# Editing a nanobody against an Actinomycetes DUF559 domain-containing protein

Target, a DUF559 domain-containing protein from Actinomycetes: MHVQARVVDERGVVLARVDFLFDQGVIGEFDGRVKYSSHLRPGETSADVVFREKLREDALREAGWIVIRWTWAVLAHPDRLIQRIRRALDEAHRQQRPSRLWVPAA

Starting nanobody, numbered sequentially along the chain: QVQLVEYGGGSVQAGGYLRLSCVASGSLSNFANVGWYRQAPGKERELVASISQGGDENYADSVKGRFTISRDNAKNTVYLQMNSLKPEDTAVYYCAAIYVRRLSGAYWGQGTQVTVSS

All structures and effects described here came from a structure prediction model, and real binding may differ.

## CDR1 and CDR3 at the target's nonpolar surface

Round 1 made the edit Ala32→Ile in the binder's CDR1, where alanine had rested against target Phe20. Computed binding went up, and this design became the incumbent. Ile32 kept that contact and also reached target Met1, Phe22 and Trp70, while binder Val100 lost Met1. The larger side chain probably filled an aromatic patch that alanine had left partly uncovered.

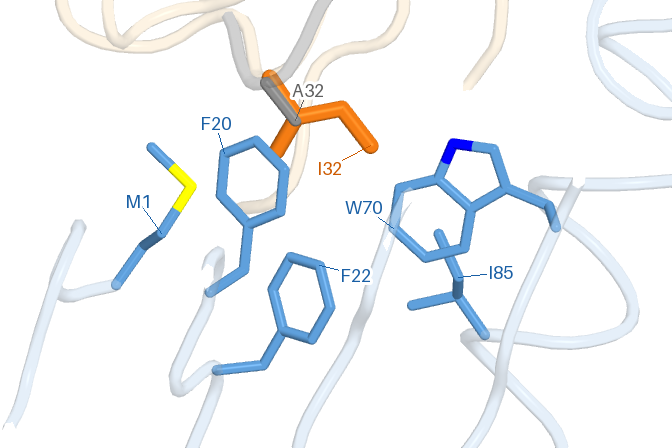
Ala32→Ile among target Met1, Phe20, Phe22, Trp70 and Ile85, with the old side chain gray, the new one orange and the target residues blue. In every panel, a dashed line is a polar contact in that particular model; some don't hold up in repeat predictions, and the text doesn't count them.

Round 2 combined Ser29→Thr, Asn33→Trp and Ser104→Asn. In CDR1, Ser29 had grazed target Met1 and Asn33 had lain against Leu75; in CDR3, Ser104 had touched target Ile82 and made a backbone hydrogen bond to Arg86. Computed binding stayed about level, so the incumbent remained. Trp33 found no partner beyond Leu75, Thr29 had no stable contact, and Asn104 only brushed Arg86. Gains and losses elsewhere may have cancelled out.

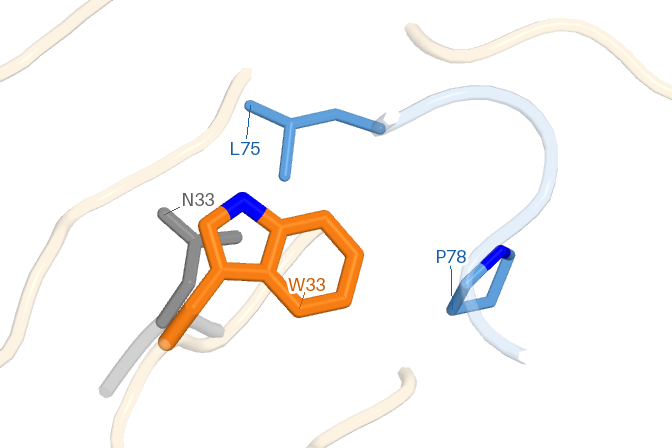
Asn33→Trp beside target Leu75 and Pro78.

Round 3 paired Asn33→Ser with Ile98→Trp in CDR3. Asn33 had touched target Leu75, and Ile98 had met Pro78 and Leu81. The result was expected to be a much weaker binder and was dropped. It could not be placed reliably on the target, so there were no new contacts to interpret. Tryptophan may have been too bulky against the target helix, though the serine could also have contributed.

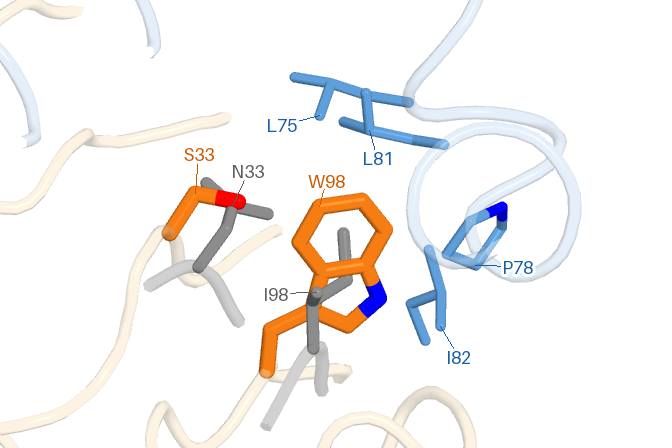
Ile98→Trp and Asn33→Ser with target Leu75, Pro78, Leu81 and Ile82.

Round 4 tried Val100→Met in CDR3, where valine had contacted target Phe22 and Ile85. Computed binding hardly moved, and valine stayed. Methionine kept both partners and added target Met1, but the extra reach apparently offered little.

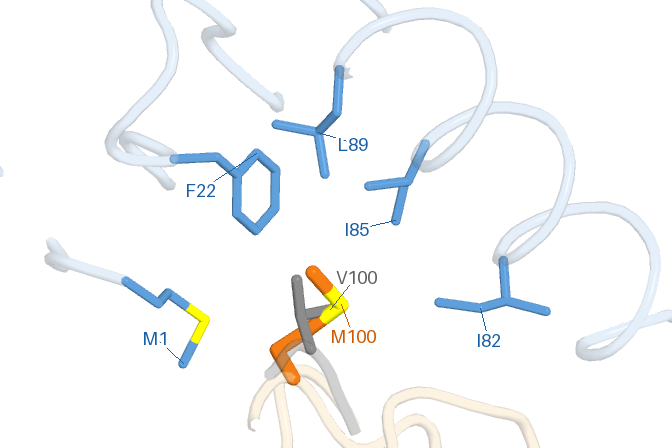
Val100→Met near target Met1, Phe22 and Ile85.

## The three loops, from the target's N terminus to its helices

In round 5, Asn33→Phe came with Gln53→Gly in CDR2. The asparagine had leaned on target Leu75 and the glutamine on target Val3. This design was expected to be a stronger binder, and both edits were carried forward. Phe33 spanned target Leu75 and Pro78, while Gly53 only skimmed Val3 and Phe20. The ring plausibly suited the nonpolar helical surface, and glycine may have relieved crowding, but neither edit was tested alone.

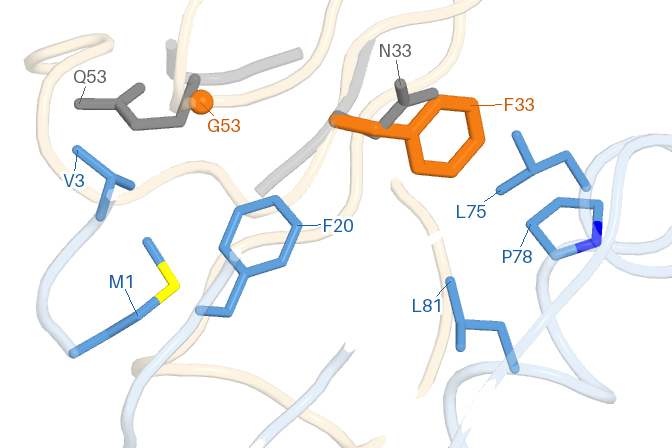
Asn33→Phe and Gln53→Gly with target Val3, Phe20, Leu75 and Pro78.

Round 6 made Asp56→Thr in CDR2, plus Val100→Gly and Arg101→Asn in CDR3. Asp56 had sat near the like-charged target Asp19, Val100 had touched Met1 and Phe22, and Arg101 had lacked a regular partner. There was little change in computed binding, and the incumbent stood. Thr56 and Asn101 made no lasting contact and Gly100 made only faint ones, while binder Leu103 gained target Ile85. Any relief of charge repulsion was evidently small or offset.

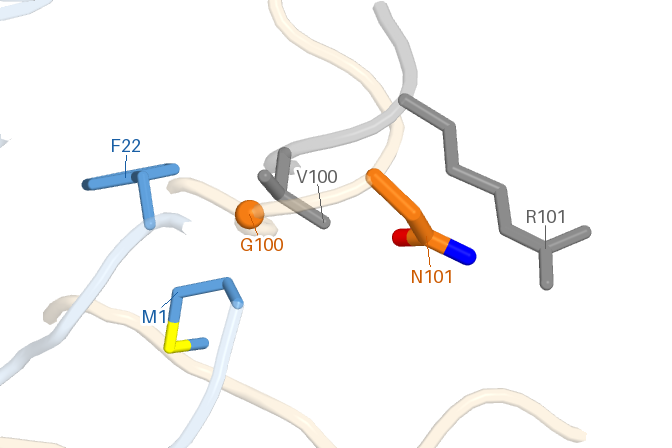
Val100→Gly and Arg101→Asn with target Met1 and Phe22.

Round 7 combined Asn30→Thr in CDR1, Gly54→Pro in CDR2 and Val100→Gly. Asn30 had made no consistent contact, Gly54 had brushed target Val3 and Phe20, and Val100 had met Met1 and Phe22. Computed binding rose, and all three edits entered the incumbent. Pro54 settled against target Val3, Gln4, Asp19 and Phe20, and Thr30 reached Met1. Gly100 largely let go of valine's partners, while binder Leu103 gained a backbone hydrogen bond to target Arg86. Proline's compact ring may have added packing while stiffening the loop, although its share of the gain was not isolated.

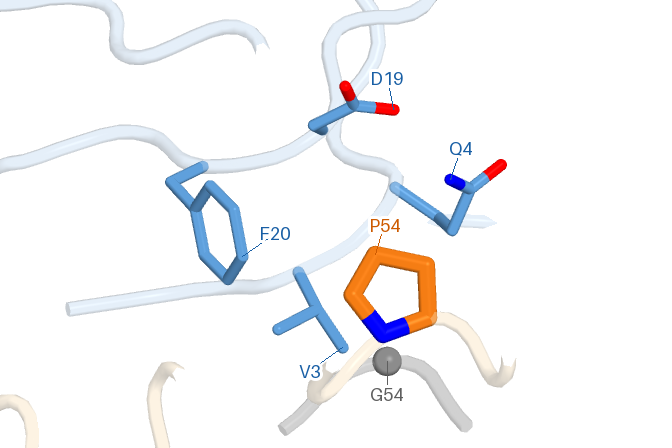
Gly54→Pro with target Val3, Gln4, Asp19 and Phe20.

Round 8 joined Ile98→Val with Arg101→Asn. Ile98 had contacted target Pro78, Leu81 and Ile82, whereas Arg101 had held no steady contact. The pair was expected to give a stronger binder and was kept. Val98 touched only Ile82, but binder Phe33 now reached target Leu81 and binder Leu103 reached Ile82. Trimming position 98 perhaps let its neighbours sit closer. Removing the arginine's charge could also have mattered, though that edit had brought no evident gain as part of round 6.

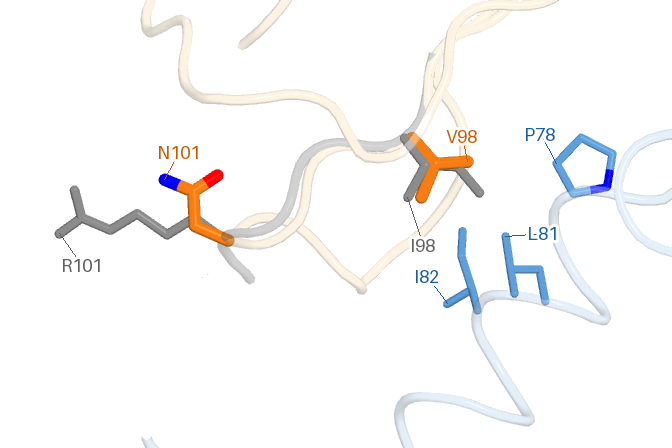
Ile98→Val and Arg101→Asn with target Pro78, Leu81 and Ile82.

## CDR3 along the helix and CDR2 beside the strands

Round 9 introduced Phe33→Trp, Asn58→Arg and Leu103→Ile. Binder Phe33 had covered target Leu75, Pro78 and Leu81. Asn58, in CDR2, had touched target Phe30 and Trp72 and hydrogen-bonded to the backbone of target Arg33. Leu103 had lain across target Ile82, Ile85 and Arg86, with its backbone bonded to Arg86. Computed binding fell sharply, and the edits were discarded. The new side chains kept their predecessors' packing partners, but both hydrogen bonds vanished, and binder Thr30 and Ile32 lost target Met1. These losses may explain the drop, as may placing Arg58 against the positively charged target Arg33.

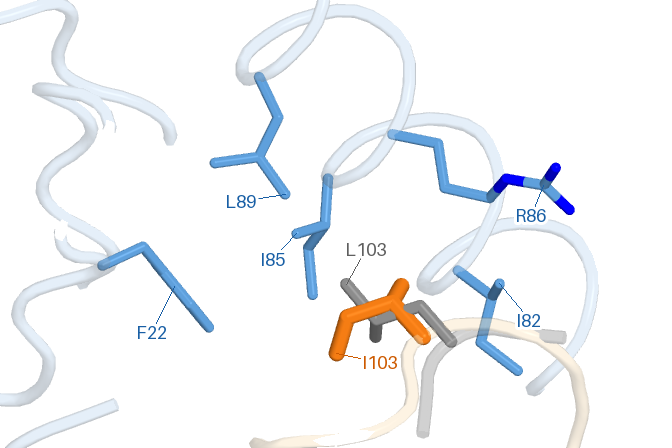
Leu103→Ile with target Phe22, Ile82, Ile85, Arg86 and Leu89.

Round 10 tested Leu103→Gln alone, at the contact with target Ile82, Ile85 and Arg86. The variant was expected to be a weaker binder, so leucine stayed. Glutamine made no stable contact, and binder Phe33 and Ala106 lost target Pro78, although Ser104 picked up a hydrogen bond to Arg86. A polar amide was probably a poor match for the two isoleucines.

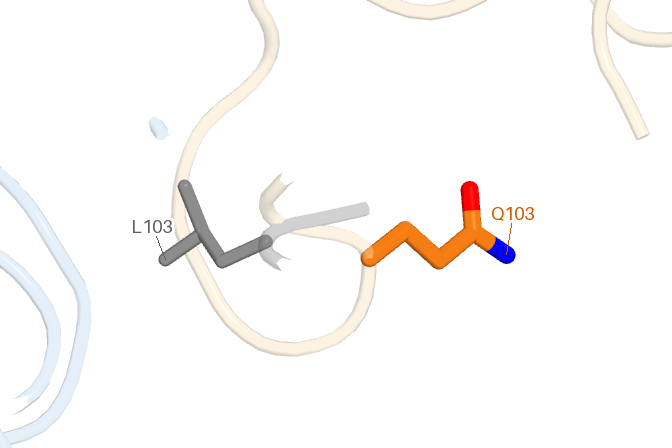
Leu103→Gln, with the old binder laid onto the new pose and no target residue near enough to draw.

Round 11 made Gly53→Ile, where glycine had lightly touched target Val3 and Phe20. Computed binding went down, and the edit was not kept. Ile53 contacted target Val3 and Gln4, but binder Pro54 lost Val3 and Asp19, and Thr30 lost Met1. The branched side chain seemed to win its contacts by displacing the neighbouring proline.

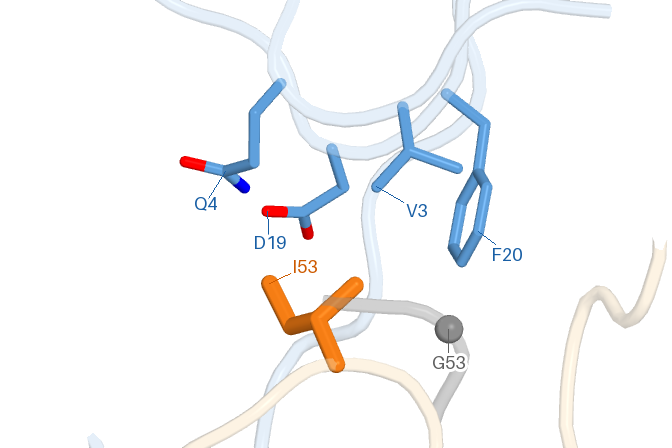
Gly53→Ile beside target Val3, Gln4, Asp19 and Phe20.

In round 12, Leu103→Asn replaced the side chain resting on target Ile82, Ile85 and Arg86. A weaker binder was expected, leaving the incumbent in place. Asn103 had no regular partner, and binder Ser104 took over the backbone bond to Arg86. CDR1 also lost contacts with target Met1 and Pro78. As with glutamine, a substitute hydrogen bond apparently could not make up for lost nonpolar packing.

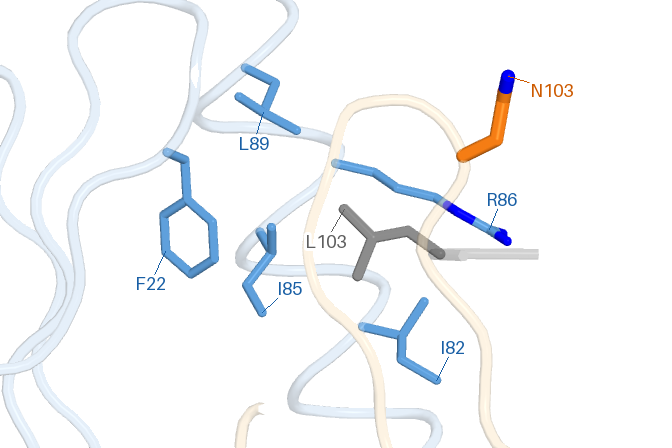
Leu103→Asn with target Ile82, Ile85 and Arg86.

Round 13 combined Asn58→His with Ser104→Pro and Gly105→Asp in CDR3. Asn58 had engaged target Phe30, Trp72 and the Arg33 backbone; Ser104 had grazed Arg86, and Gly105 had grazed Asp79 and Ile82. Computed binding declined, and none of the three was retained. Pro104 met target Ile85 and Leu89 and made a backbone hydrogen bond to Arg86, with which Asp105 formed a salt bridge. However, His58 lacked the bond to Arg33, and binder Leu103 lost both target isoleucines. Those losses probably outweighed the new contacts.

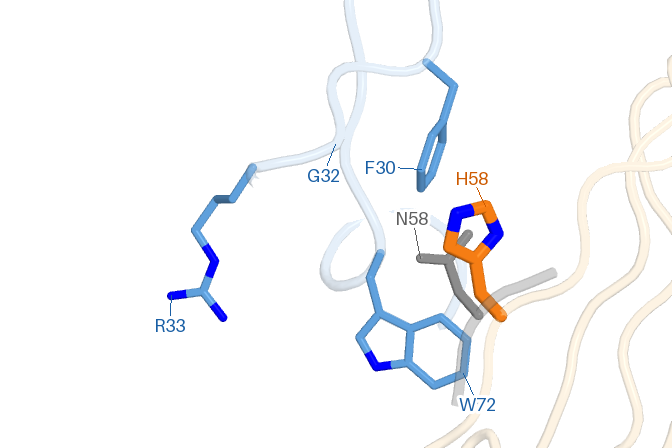
Asn58→His with target Phe30, Gly32, Arg33 and Trp72.

Round 14 paired Gly100→Ile with Leu103→Thr. Gly100 had skimmed target Met1 and Phe22, while Leu103 had held Ile82, Ile85 and Arg86. This design was expected to be a far weaker binder and was set aside. Ile100 reached target Phe22 and Ile85, but Thr103 made no lasting contact. Threonine was probably too short and polar to replace leucine, and filling position 100 may also have reshaped the loop.

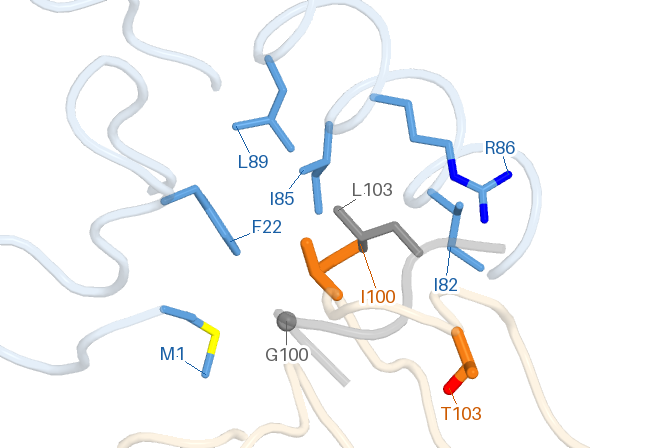
Gly100→Ile and Leu103→Thr with target Met1, Phe22, Ile82, Ile85 and Arg86.

Round 15 tried Gly100→Ser and Leu103→Ile, again changing the glycine near target Met1 and Phe22 and the leucine on the helix. Computed binding went down, so the incumbent held. Ser100 touched Met1, and Ile103 retained all of leucine's partners and its backbone bond. The contacts did not explain this result.

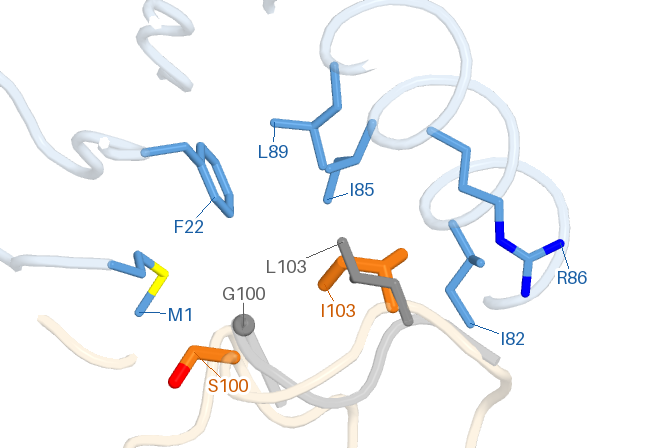
Leu103→Ile and Gly100→Ser with target Met1, Phe22, Ile82, Ile85 and Arg86.

Round 16 made Gly53→Leu and Asp56→Phe. Gly53 had brushed target Val3 and Phe20, and Asp56 had rested on target Phe30 near Asp19. The pair was expected to make a weaker binder and was dropped. Leu53 touched Val3, while Phe56 left Phe30 and only grazed target Gln4 and Asp19. Binder Pro54 lost Asp19 and Thr30 lost Met1, as in round 11, which suggested crowding from position 53, though Phe56 may have shared the cost.

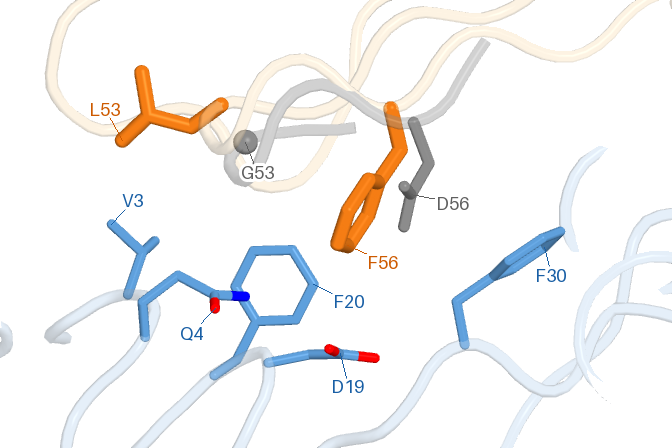
Gly53→Leu and Asp56→Phe with target Val3, Gln4, Asp19, Phe20 and Phe30.

Round 17 tested Gly100→Asp at the glycine lying lightly against target Met1 and Phe22. Computed binding fell, and glycine stayed. Asp100 contacted Met1 and binder Ile32 regained Phe22, so lost contacts offered little explanation. A charge beside nonpolar residues, or the loss of glycine's backbone freedom, may have been responsible.

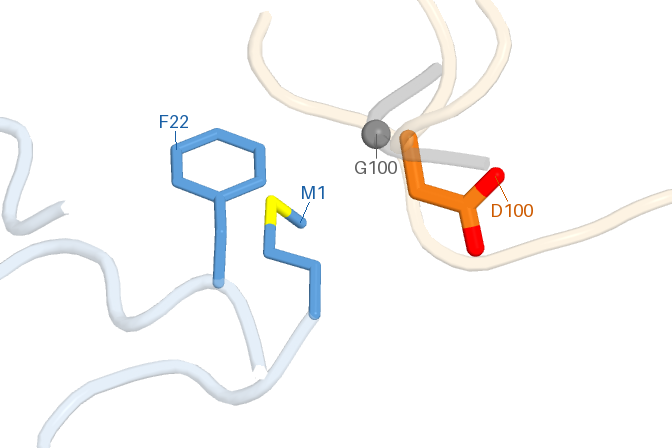
Gly100→Asp beside target Met1 and Phe22.

## The whole interface

The best design overall was the incumbent from round 8, which was expected to be a much stronger binder than the start and had a confidently predicted interface. It carried Asn30→Thr, Ala32→Ile, Asn33→Phe, Gln53→Gly, Gly54→Pro, Ile98→Val, Val100→Gly and Arg101→Asn.

Its sequence: QVQLVEYGGGSVQAGGYLRLSCVASGSLSTFIFVGWYRQAPGKERELVASISGPGDENYADSVKGRFTISRDNAKNTVYLQMNSLKPEDTAVYYCAAVYGNRLSGAYWGQGTQVTVSS

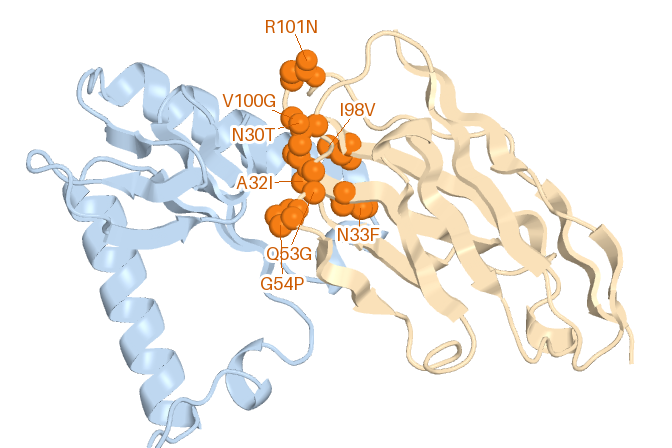
The whole final complex, with the target pale blue, the binder pale orange and the side chains that differ from the start as orange spheres.

The predictions favored well-fitted nonpolar side chains on two target surfaces. Around the target's N terminus and Phe20, these were binder Ile32 and Pro54, supported by Thr30. Along the helical surface from target Leu75 to Arg86, they were binder Phe33, Val98 and Leu103, with Tyr37, Leu47, Ala106 and Trp108 adding contacts nearby. Binder Asn58, Tyr59 and Asp61 supplied hydrogen bonds and a salt bridge to target Arg33. Of the retained edits, only Ala32→Ile was tested alone.

The predictions also favored leaving room, with glycine at binder positions 53 and 100, although valine and methionine had been tolerated at 100 in earlier designs. They argued against polar residues at 103, bulky ones at 53 and aspartate at 100. Less certainly, since these edits came in groups, they argued against tryptophan at 98, isoleucine at 103 and replacing Asn58.